The target was ribosomal-protein-serine acetyltransferase from Salibacterium.

Target sequence: MFLYQMNESTTLKMLDRNDTEALFSLTRKYAEELKTWLPWVEHTTTPADTKAFIRSAMQQFADGNGWQAGIWYDGELAGVIGFHYIDEVNRAASIGYWIAPPFEKRGLVTTSCRALLAHAFDELDLHRVEIKAAKANEKSRAVPARLGFQEEGRLRGAERVNGTYLDVIVYSMLQEEWKRRG

Starting nanobody, numbered sequentially along the chain: QVQLVESVGGLVQPGDSLRLSCAASGPTFLIQRVAWFRQVPGKEREFVSHIQRGGTTNYADSVEGRFTISRDSAKRTVYLQMNTLAPEDTAAYYCAALTGDYYNFKHPELYDSWGQGTLVTVSS

Modelled complex:
């Protein structure tokens, strides 16, 4: 079990099968808010859907292709953050995240993302990390902005969400930029 | 737009093997996963297998152990090796690409791009 204590109230813990019920319940409770940017939310209708995701995430970790962690705040599951992929050939990774509305505006995603950056650049010796977010998703975009990612451009109509094509903003950070801060 | 083209399927005997390919073109760097689905007339499209950008795969229970999905990144092609084919595997096979997040891979509605489909018939 991978666990990282970020501070007294906040923990990252890699998702495993014991988290299925908590994650499914969180997703269902806030489905109306989450589905705005996360098209899979409407299709996560039974615990089996969440179990399949967690099994795939555990396989991803075993393959060295990434991993997914729960963000736990004061013992409650608040959201998910992880690496969509880790590309060992190009030494690059992509970070994705979401957080349930009651846990917003507490710095949880930013703090969690900083921990993943340290892992990516300091432990895995990766060259590049990227974050992509829909142009209109100001909350998601604020995270890489606060962390000092460079905005590289806009991918027009790059993501289809609920029948609508969304522009996606690409943010990146290079290892040399990470090391200069620290 | 990502475009996908499946190889020609075929008619085979029970116990035979067949390999399908799915060639991708366009902005393929946006693809987060490629999946195979299949459809018997009168039924919904059913998940067969997927491969994630990082190489991780998952299979439907009905094909696990018999089918293998793989990728040749240089050729922008995903393959489905189907071994020990049975009459129940007779279907139209479709490849699909998803440019979105990783949370759900079994629902065809989430996939952005689709091939035209190719028929695989396993004689009884």
């Amino acid at each position: 079990m991978f666990l990282y204590q970020m501070n007294e109230s906040t923990t990252l813990k890699m998702l495993d099968r014991n988290d299925t019920e908590a994650l499914f319940s969180l997703t269902r409770k806030y489905a109306e808010e989450l589905k705005t940017w996360l098209p899979w939310v409407e299709h996560t209708t039974t615990p089996a859907d969440t179990k399949a995701f967690i099994r795939s995430a555990m396989q991803q970790f075993a393959d060295g292709n990434g991993w997914q962690a729960g963000i736990w705040y004061d013992g409650e599951l608040a959201g998910v953050i992880g690496f969509h992929y880790i590309d060992e050939v190009n030494r690059a990774a992509s970070i994705g995240y979401w957080i349930a509305p009651p846990f917003e505006k507490r710095g949880l995603v930013t703090t969690s993302c900083r921990a993943l950056l340290a892992h990516a650049f300091d432990e895995l010796d990766l060259h590049r990390v990227e974050i992509k977010a829909a142009k209109a998703n100001e909350k998601s975009r604020a995270v890489p902005a606060r962390l000092g990612f460079q905005e590289e451009g806009r991918l027009r109509g790059a993501e289809r969400v609920n029948g609508t094509y969304l522009d996606v903003i690409v943010y990146s950070m290079l290892q040399e930029e990470w090391k200069r801060r620290g | 737009q990502v475009q996908l083209v499946e190889s020609v399927g075929g008619l085979v005997q029970p116990g035979d093997s067949l390999r399908l390919s799915c060639a991708a073109s366009g902005p393929t760097f946006l693809i987060q996963r490629v999946a195979w689905f299949r459809q018997v007339p009168g039924k919904e499209r059913e998940f067969v297998s997927h491969i994630q950008r990082g190489g991780t795969t998952n299979y439907a229970d009905s094909v696990e152990g018999r089918f293998t999905i793989s990728r040749d990144s240089a050729k922008r092609t995903v393959y489905l090796q189907m071994n020990t084919l049975a009459p129940e595997d007779t279907a139209a096979y479709y490849c699909a690409a998803l440019t979105g997040d990783y949370y759900n891979f079994k629902h065809p509605e989430l996939y952005d791009s689709w091939g035209q489909g190719t028929l695989v018939t396993v004689s009884s």

All structures and effects on binding were estimated by computation, and none was tested experimentally.

The first trial introduced L30→I in CDR1, and binding was predicted to stay about the same. Leucine had only grazed target K132, L155 and A158, while isoleucine packed against L155. The two similar hydrophobic side chains apparently served equally well, and the starting design remained the baseline, the best design so far.

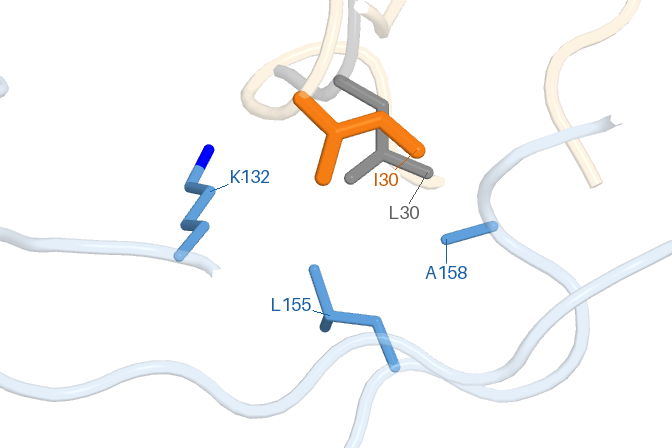
L30→I near target K132, L155 and A158, with the old side chain gray, the new one orange and target residues blue. Each close-up shows one of several predicted models, with close polar atoms joined by dashes; the text follows the consensus of the predictions, so the two can differ.

When L30→Y/L110→F was introduced, predicted binding declined sharply. In CDR3, L110 had rested against target P39, W40 and H43, but the variant could not be placed reliably. Both mutations added aromatic bulk, and this trial could not separate their effects.

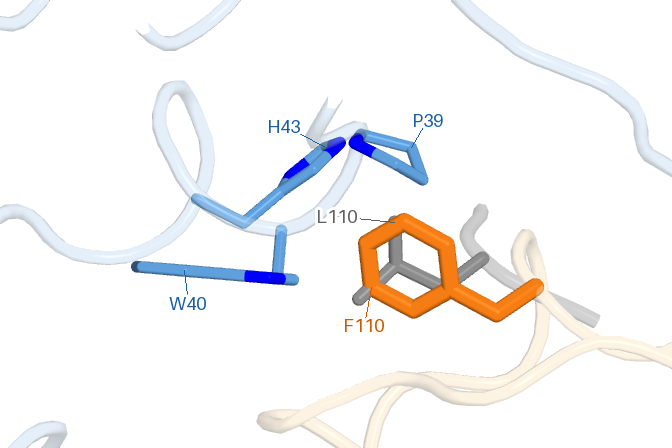
L110→F beside target P39, W40 and H43.

L30→P/N104→R likely made the nanobody a looser binder. Proline kept no steady contact. In CDR3, N104 had lightly touched target W40, H43, T44 and D49, and arginine packed on W40 and F53. Binder Q52, however, lost its hydrogen bond to target S56. Either mutation could have been responsible.

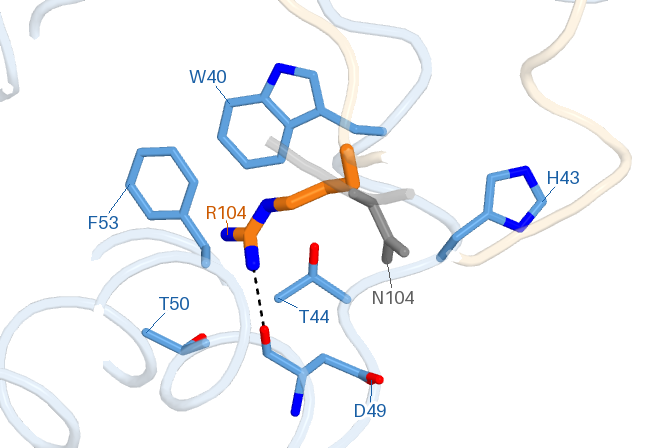
N104→R among target W40, H43, T44, D49 and F53.

G100→R/D101→Y, in CDR3, was expected to weaken binding greatly. G100 had brushed target E159 and D101 had packed on target H84, but no dependable pose emerged for the variant. Two large neighboring side chains may have been difficult to accommodate together.

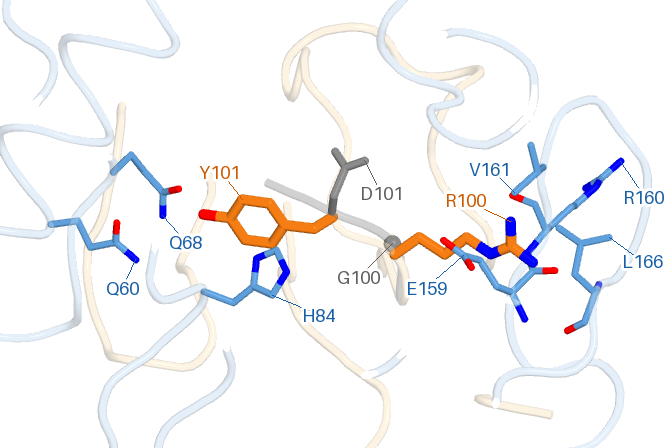
G100→R/D101→Y laid onto the baseline pose, near target Q68, H84, E159 and R160.

Against the baseline, T56→Y/Y103→V likely lost on binding by a wide margin. In CDR2, T56 had packed on target Q59 and Q60 and hydrogen-bonded to D63 and N65, while Y103 in CDR3 had leaned on target W40. The variant's pose was uncertain, perhaps because it gave up both a compact polar contact and an aromatic one.

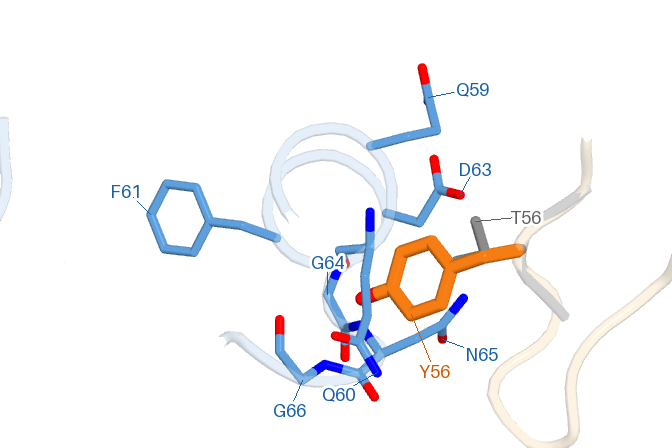
T56→Y laid onto the baseline pose, near target Q59, Q60, D63 and N65.

With G54→Y/G55→S in CDR2, binding was predicted to weaken severely. Both glycines had just reached target N65, and the variant had no reliable placement. Glycine permits turns that other residues adopt poorly, so the pair may have mattered for loop shape.

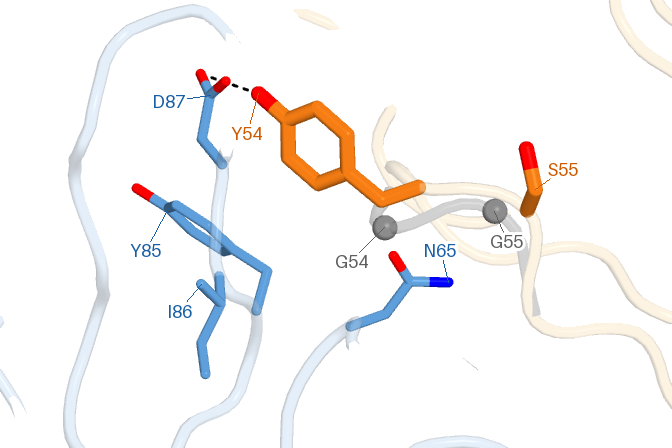
G54→Y/G55→S near target N65, Y85 and D87.

When T99→R/K106→F was introduced into CDR3, predicted binding improved. Threonine had only skimmed target A158, whereas the longer arginine hydrogen-bonded to the backbone of target G157 and packed on A158, E159 and Y165. Phenylalanine settled against target A52, which lysine had hardly reached.

The pose also shifted. Binder D61 and E64 formed salt bridges with target R55, and binder F29 met target A158, although binder T56 left target Q60. The gain could not be assigned to either mutation alone, and the pair entered the baseline.

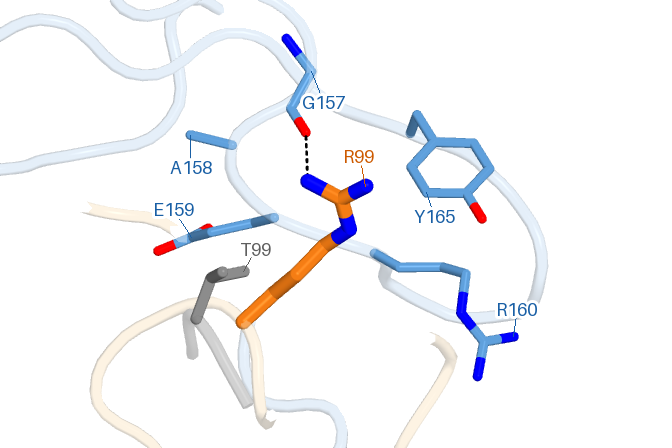
T99→R beside target G157, A158, E159 and Y165.

D101→Y/H107→V, also in CDR3, likely made a tighter binder. Tyrosine surrendered the salt bridge that aspartate now made with target K132, but packed on Q68 as well as H84. Valine kept its packing on target H43 without histidine's hydrogen bonds to the H43 backbone and D49.

Binder N104 picked up a bond to that backbone, and binder T56 and N58 packed on target Q60 and S56, respectively, while binder F29 and Q52 lost contacts. Broader packing may have outweighed the lost polar interactions. Both mutations were kept, suggesting that the earlier setback with G100→R/D101→Y owed more to the arginine or its context.

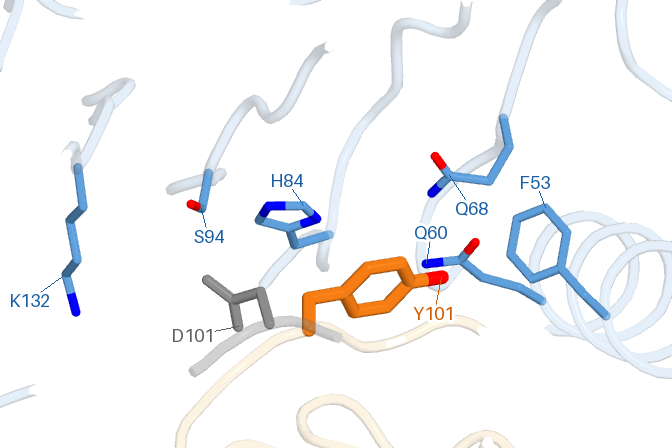
D101→Y among target F53, Q68, H84 and K132.

N104→D/L110→P was expected to weaken binding substantially. N104 had packed on target W40 and H43 and hydrogen-bonded to T44 and the H43 backbone, with L110 covering target P39, W40 and H43. The variant yielded no trustworthy pose. Aspartate lacks asparagine's donor group and proline restricts the backbone, so either could have disturbed this patch.

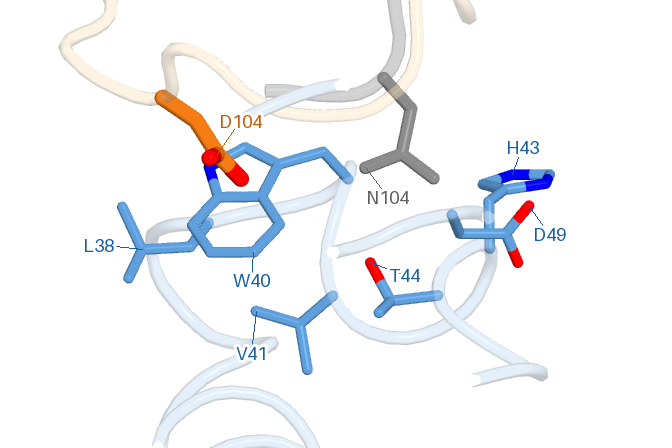
N104→D laid onto the baseline pose, near target W40, H43, T44 and D49.

Against the baseline, L110→F alone likely lost heavily on binding. Phenylalanine touched the same target residues as leucine, P39, W40 and H43, so the contacts did not explain the result. A rigid ring may have fitted this surface less well.

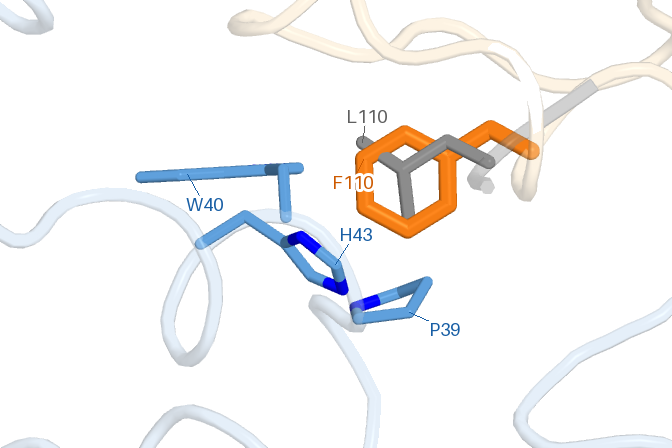
L110→F against target P39, W40 and H43.

With Y101→R/L110→F, binding was predicted to be much weaker. The variant lacked both the tyrosine that packed on target Q68 and H84 and the leucine beside target W40, and its placement was unresolved. Because L110→F was already costly alone, little could be concluded about arginine.

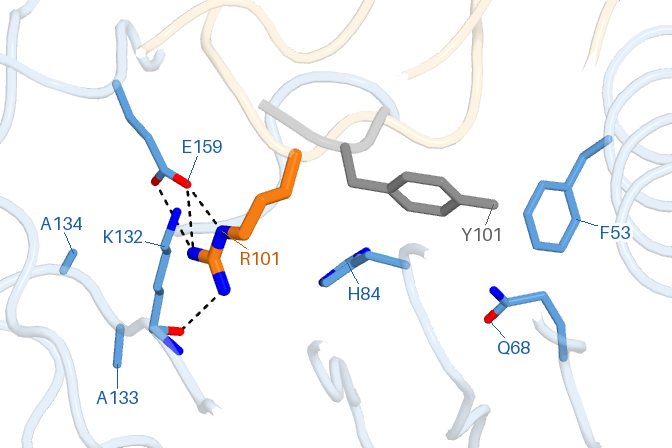
Y101→R near target F53, Q68, H84 and K132.

When G100→S was introduced, predicted binding improved. Glycine had no steady contact in this baseline, whereas serine hydrogen-bonded to target E159, and binder D112 gained packing on target R160. Binder T56, N104 and L110 lost packing on target Q59, W40 and P39, respectively. A small hydroxyl apparently suited the nearby carboxylate without demanding much room, and S100 was carried forward.

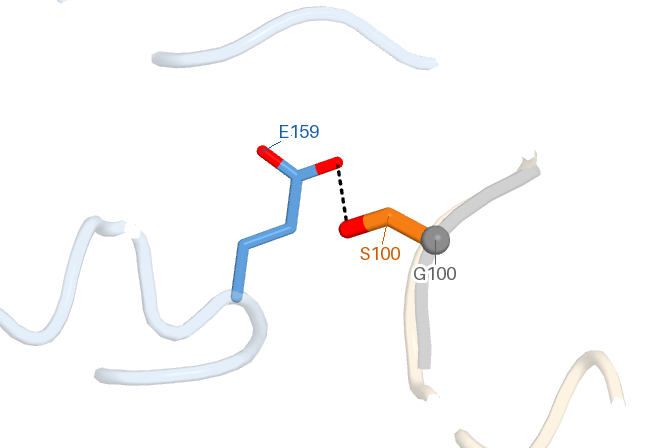
G100→S beside target E159.

Y102→S, in CDR3, likely made the binder neither tighter nor looser. Tyrosine had packed on target P39 and W40, and serine retained only W40. Binder L110 regained target P39, perhaps compensating, though binder Y101 and N104 lost some contacts. The ring seemed dispensable, but the baseline stayed unchanged.

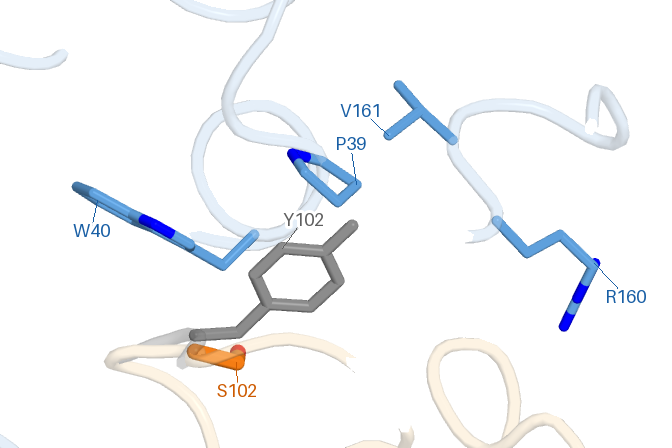
Y102→S near target P39 and W40.

L30→Y alone was expected to weaken binding considerably. Tyrosine packed on target L155 in place of leucine's contact with A158. Elsewhere, binder R53 lost its hydrogen bond to target Y85, and binder F105 lost its packing on target A52. The bulky ring may have nudged the nanobody out of position.

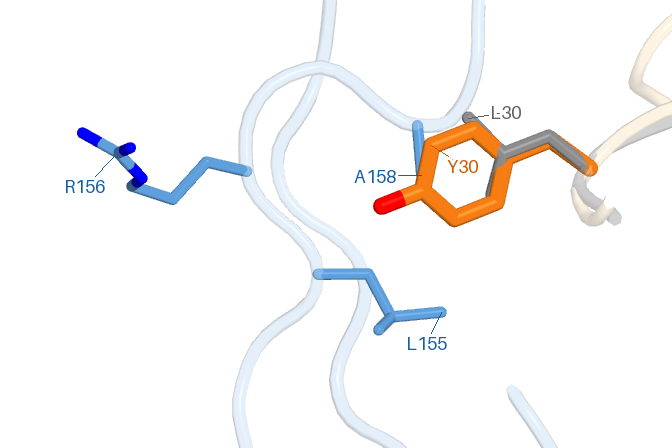
L30→Y near target L155, R156 and A158.

Against the baseline, Q52→Y in CDR2 likely lost on binding by a large margin. Glutamine had grazed target Q60 and H84, and tyrosine only grazed H84 and Y85. Binder L110 regained target P39, but binder R53 lost its bond to target Y85 and binder N104 its packing on target H43. The ring seemed to disturb other contacts while adding little.

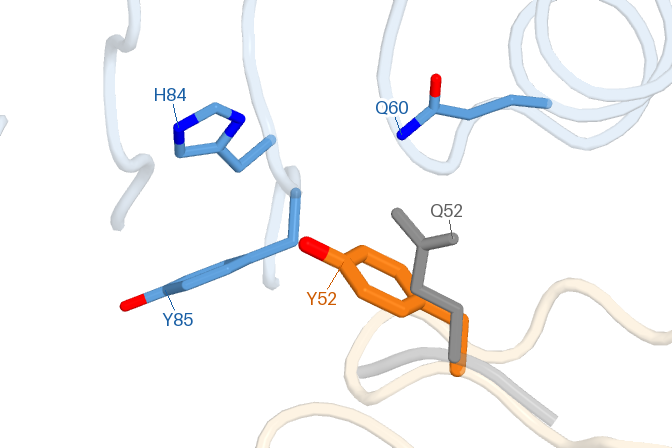
Q52→Y near target Q60, H84 and Y85.

With L98→I in CDR3, binding was predicted to stay about the same. Neither side chain steadily touched the target, which probably explained the tolerance. Binder T56 gained contacts with target Q59 and D63, and binder L110 with target P39, but the mutation was not kept.

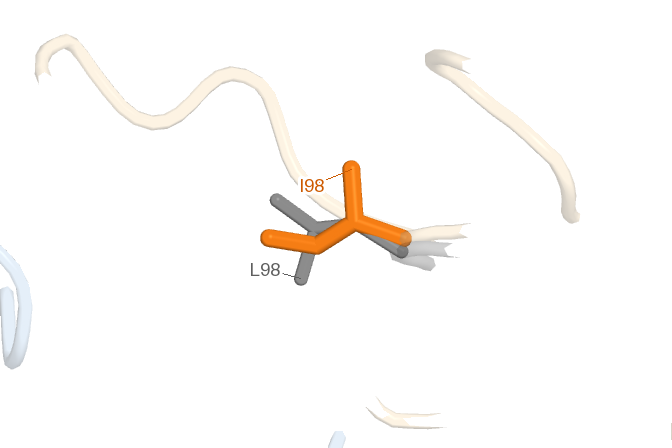
L98→I, with no target residue close enough to be drawn.

When L30→S was introduced, predicted binding held steady. Serine gave up leucine's packing on target A158, while binder Y102 gained a hydrogen bond to target E159, and binder T56 and L110 gained packing. Position 30 thus appeared to contribute little, although it tolerated tyrosine poorly. Leucine remained.

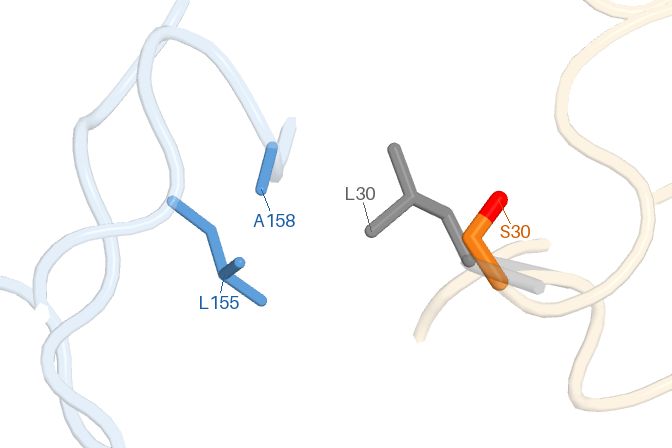
L30→S near target L155 and A158.

Y102→R likely made a far looser binder. Arginine preserved the packing on target P39 and W40, and added a salt bridge with E159 and a hydrogen bond to the R160 backbone. Meanwhile CDR2 rearranged: its Q52, R53 and T56 gained contacts, but binder R53 lost its side-chain bond to target Y85 and binder G54 its backbone bond to target N65. Since serine was tolerated here, the cost may have come from accommodating a long, charged side chain, though the contacts left this unsettled.

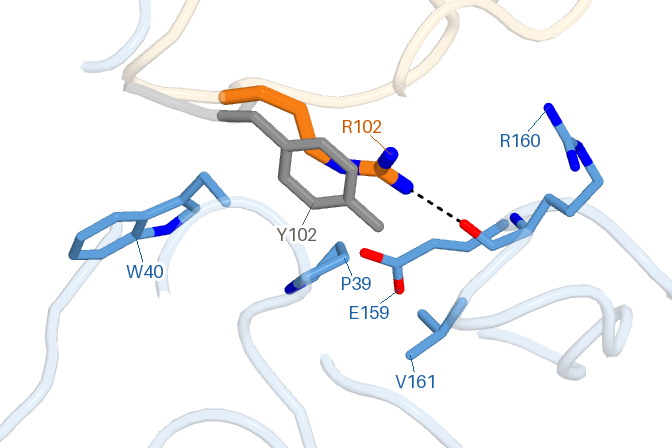
Y102→R among target P39, W40, E159 and R160.

The best design overall carried T99→R/G100→S/D101→Y/K106→F/H107→V. It had a confidently modeled interface and was predicted to bind far better than the starting nanobody.

Final sequence: QVQLVESVGGLVQPGDSLRLSCAASGPTFLIQRVAWFRQVPGKEREFVSHIQRGGTTNYADSVEGRFTISRDSAKRTVYLQMNTLAPEDTAAYYCAALRSYYYNFFVPELYDSWGQGTLVTVSS

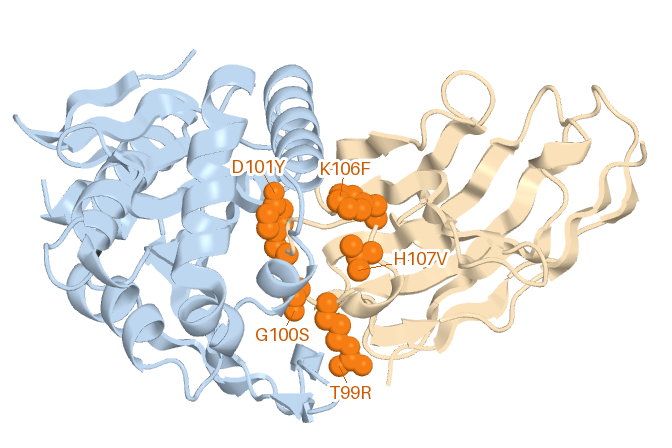
The final complex, with the target pale blue, the binder pale orange and side chains differing from the start as orange spheres.

The predictions favored an interface carried mainly by CDR3. Aromatic side chains suited binder positions 101 and 103, against target F53, Q68, H84, W40 and W98, and positions 105 and 106, around target A52. Aliphatic V107 and L110 covered target H43 and, for leucine, W40, while the neutral amide of N104 bonded to H43 and T44. Binder R99 reached the backbone of target G157, and the small hydroxyl of S100 met E159. Of the retained mutations, only G100→S showed its benefit in isolation.

In CDR2, the models favored keeping the glycines and the polar contacts of R53, T56 and N58 with target Y85, N65 and S56, respectively. The bond between R53 and target Y85 disappeared in several variants with much weaker predicted binding. Binder positions 30 and 102 accepted serine, and position 98 accepted isoleucine. The mutations to avoid were tyrosine at 30 or 52, phenylalanine at 110 and arginine at 102, even where they appeared to preserve or add contacts.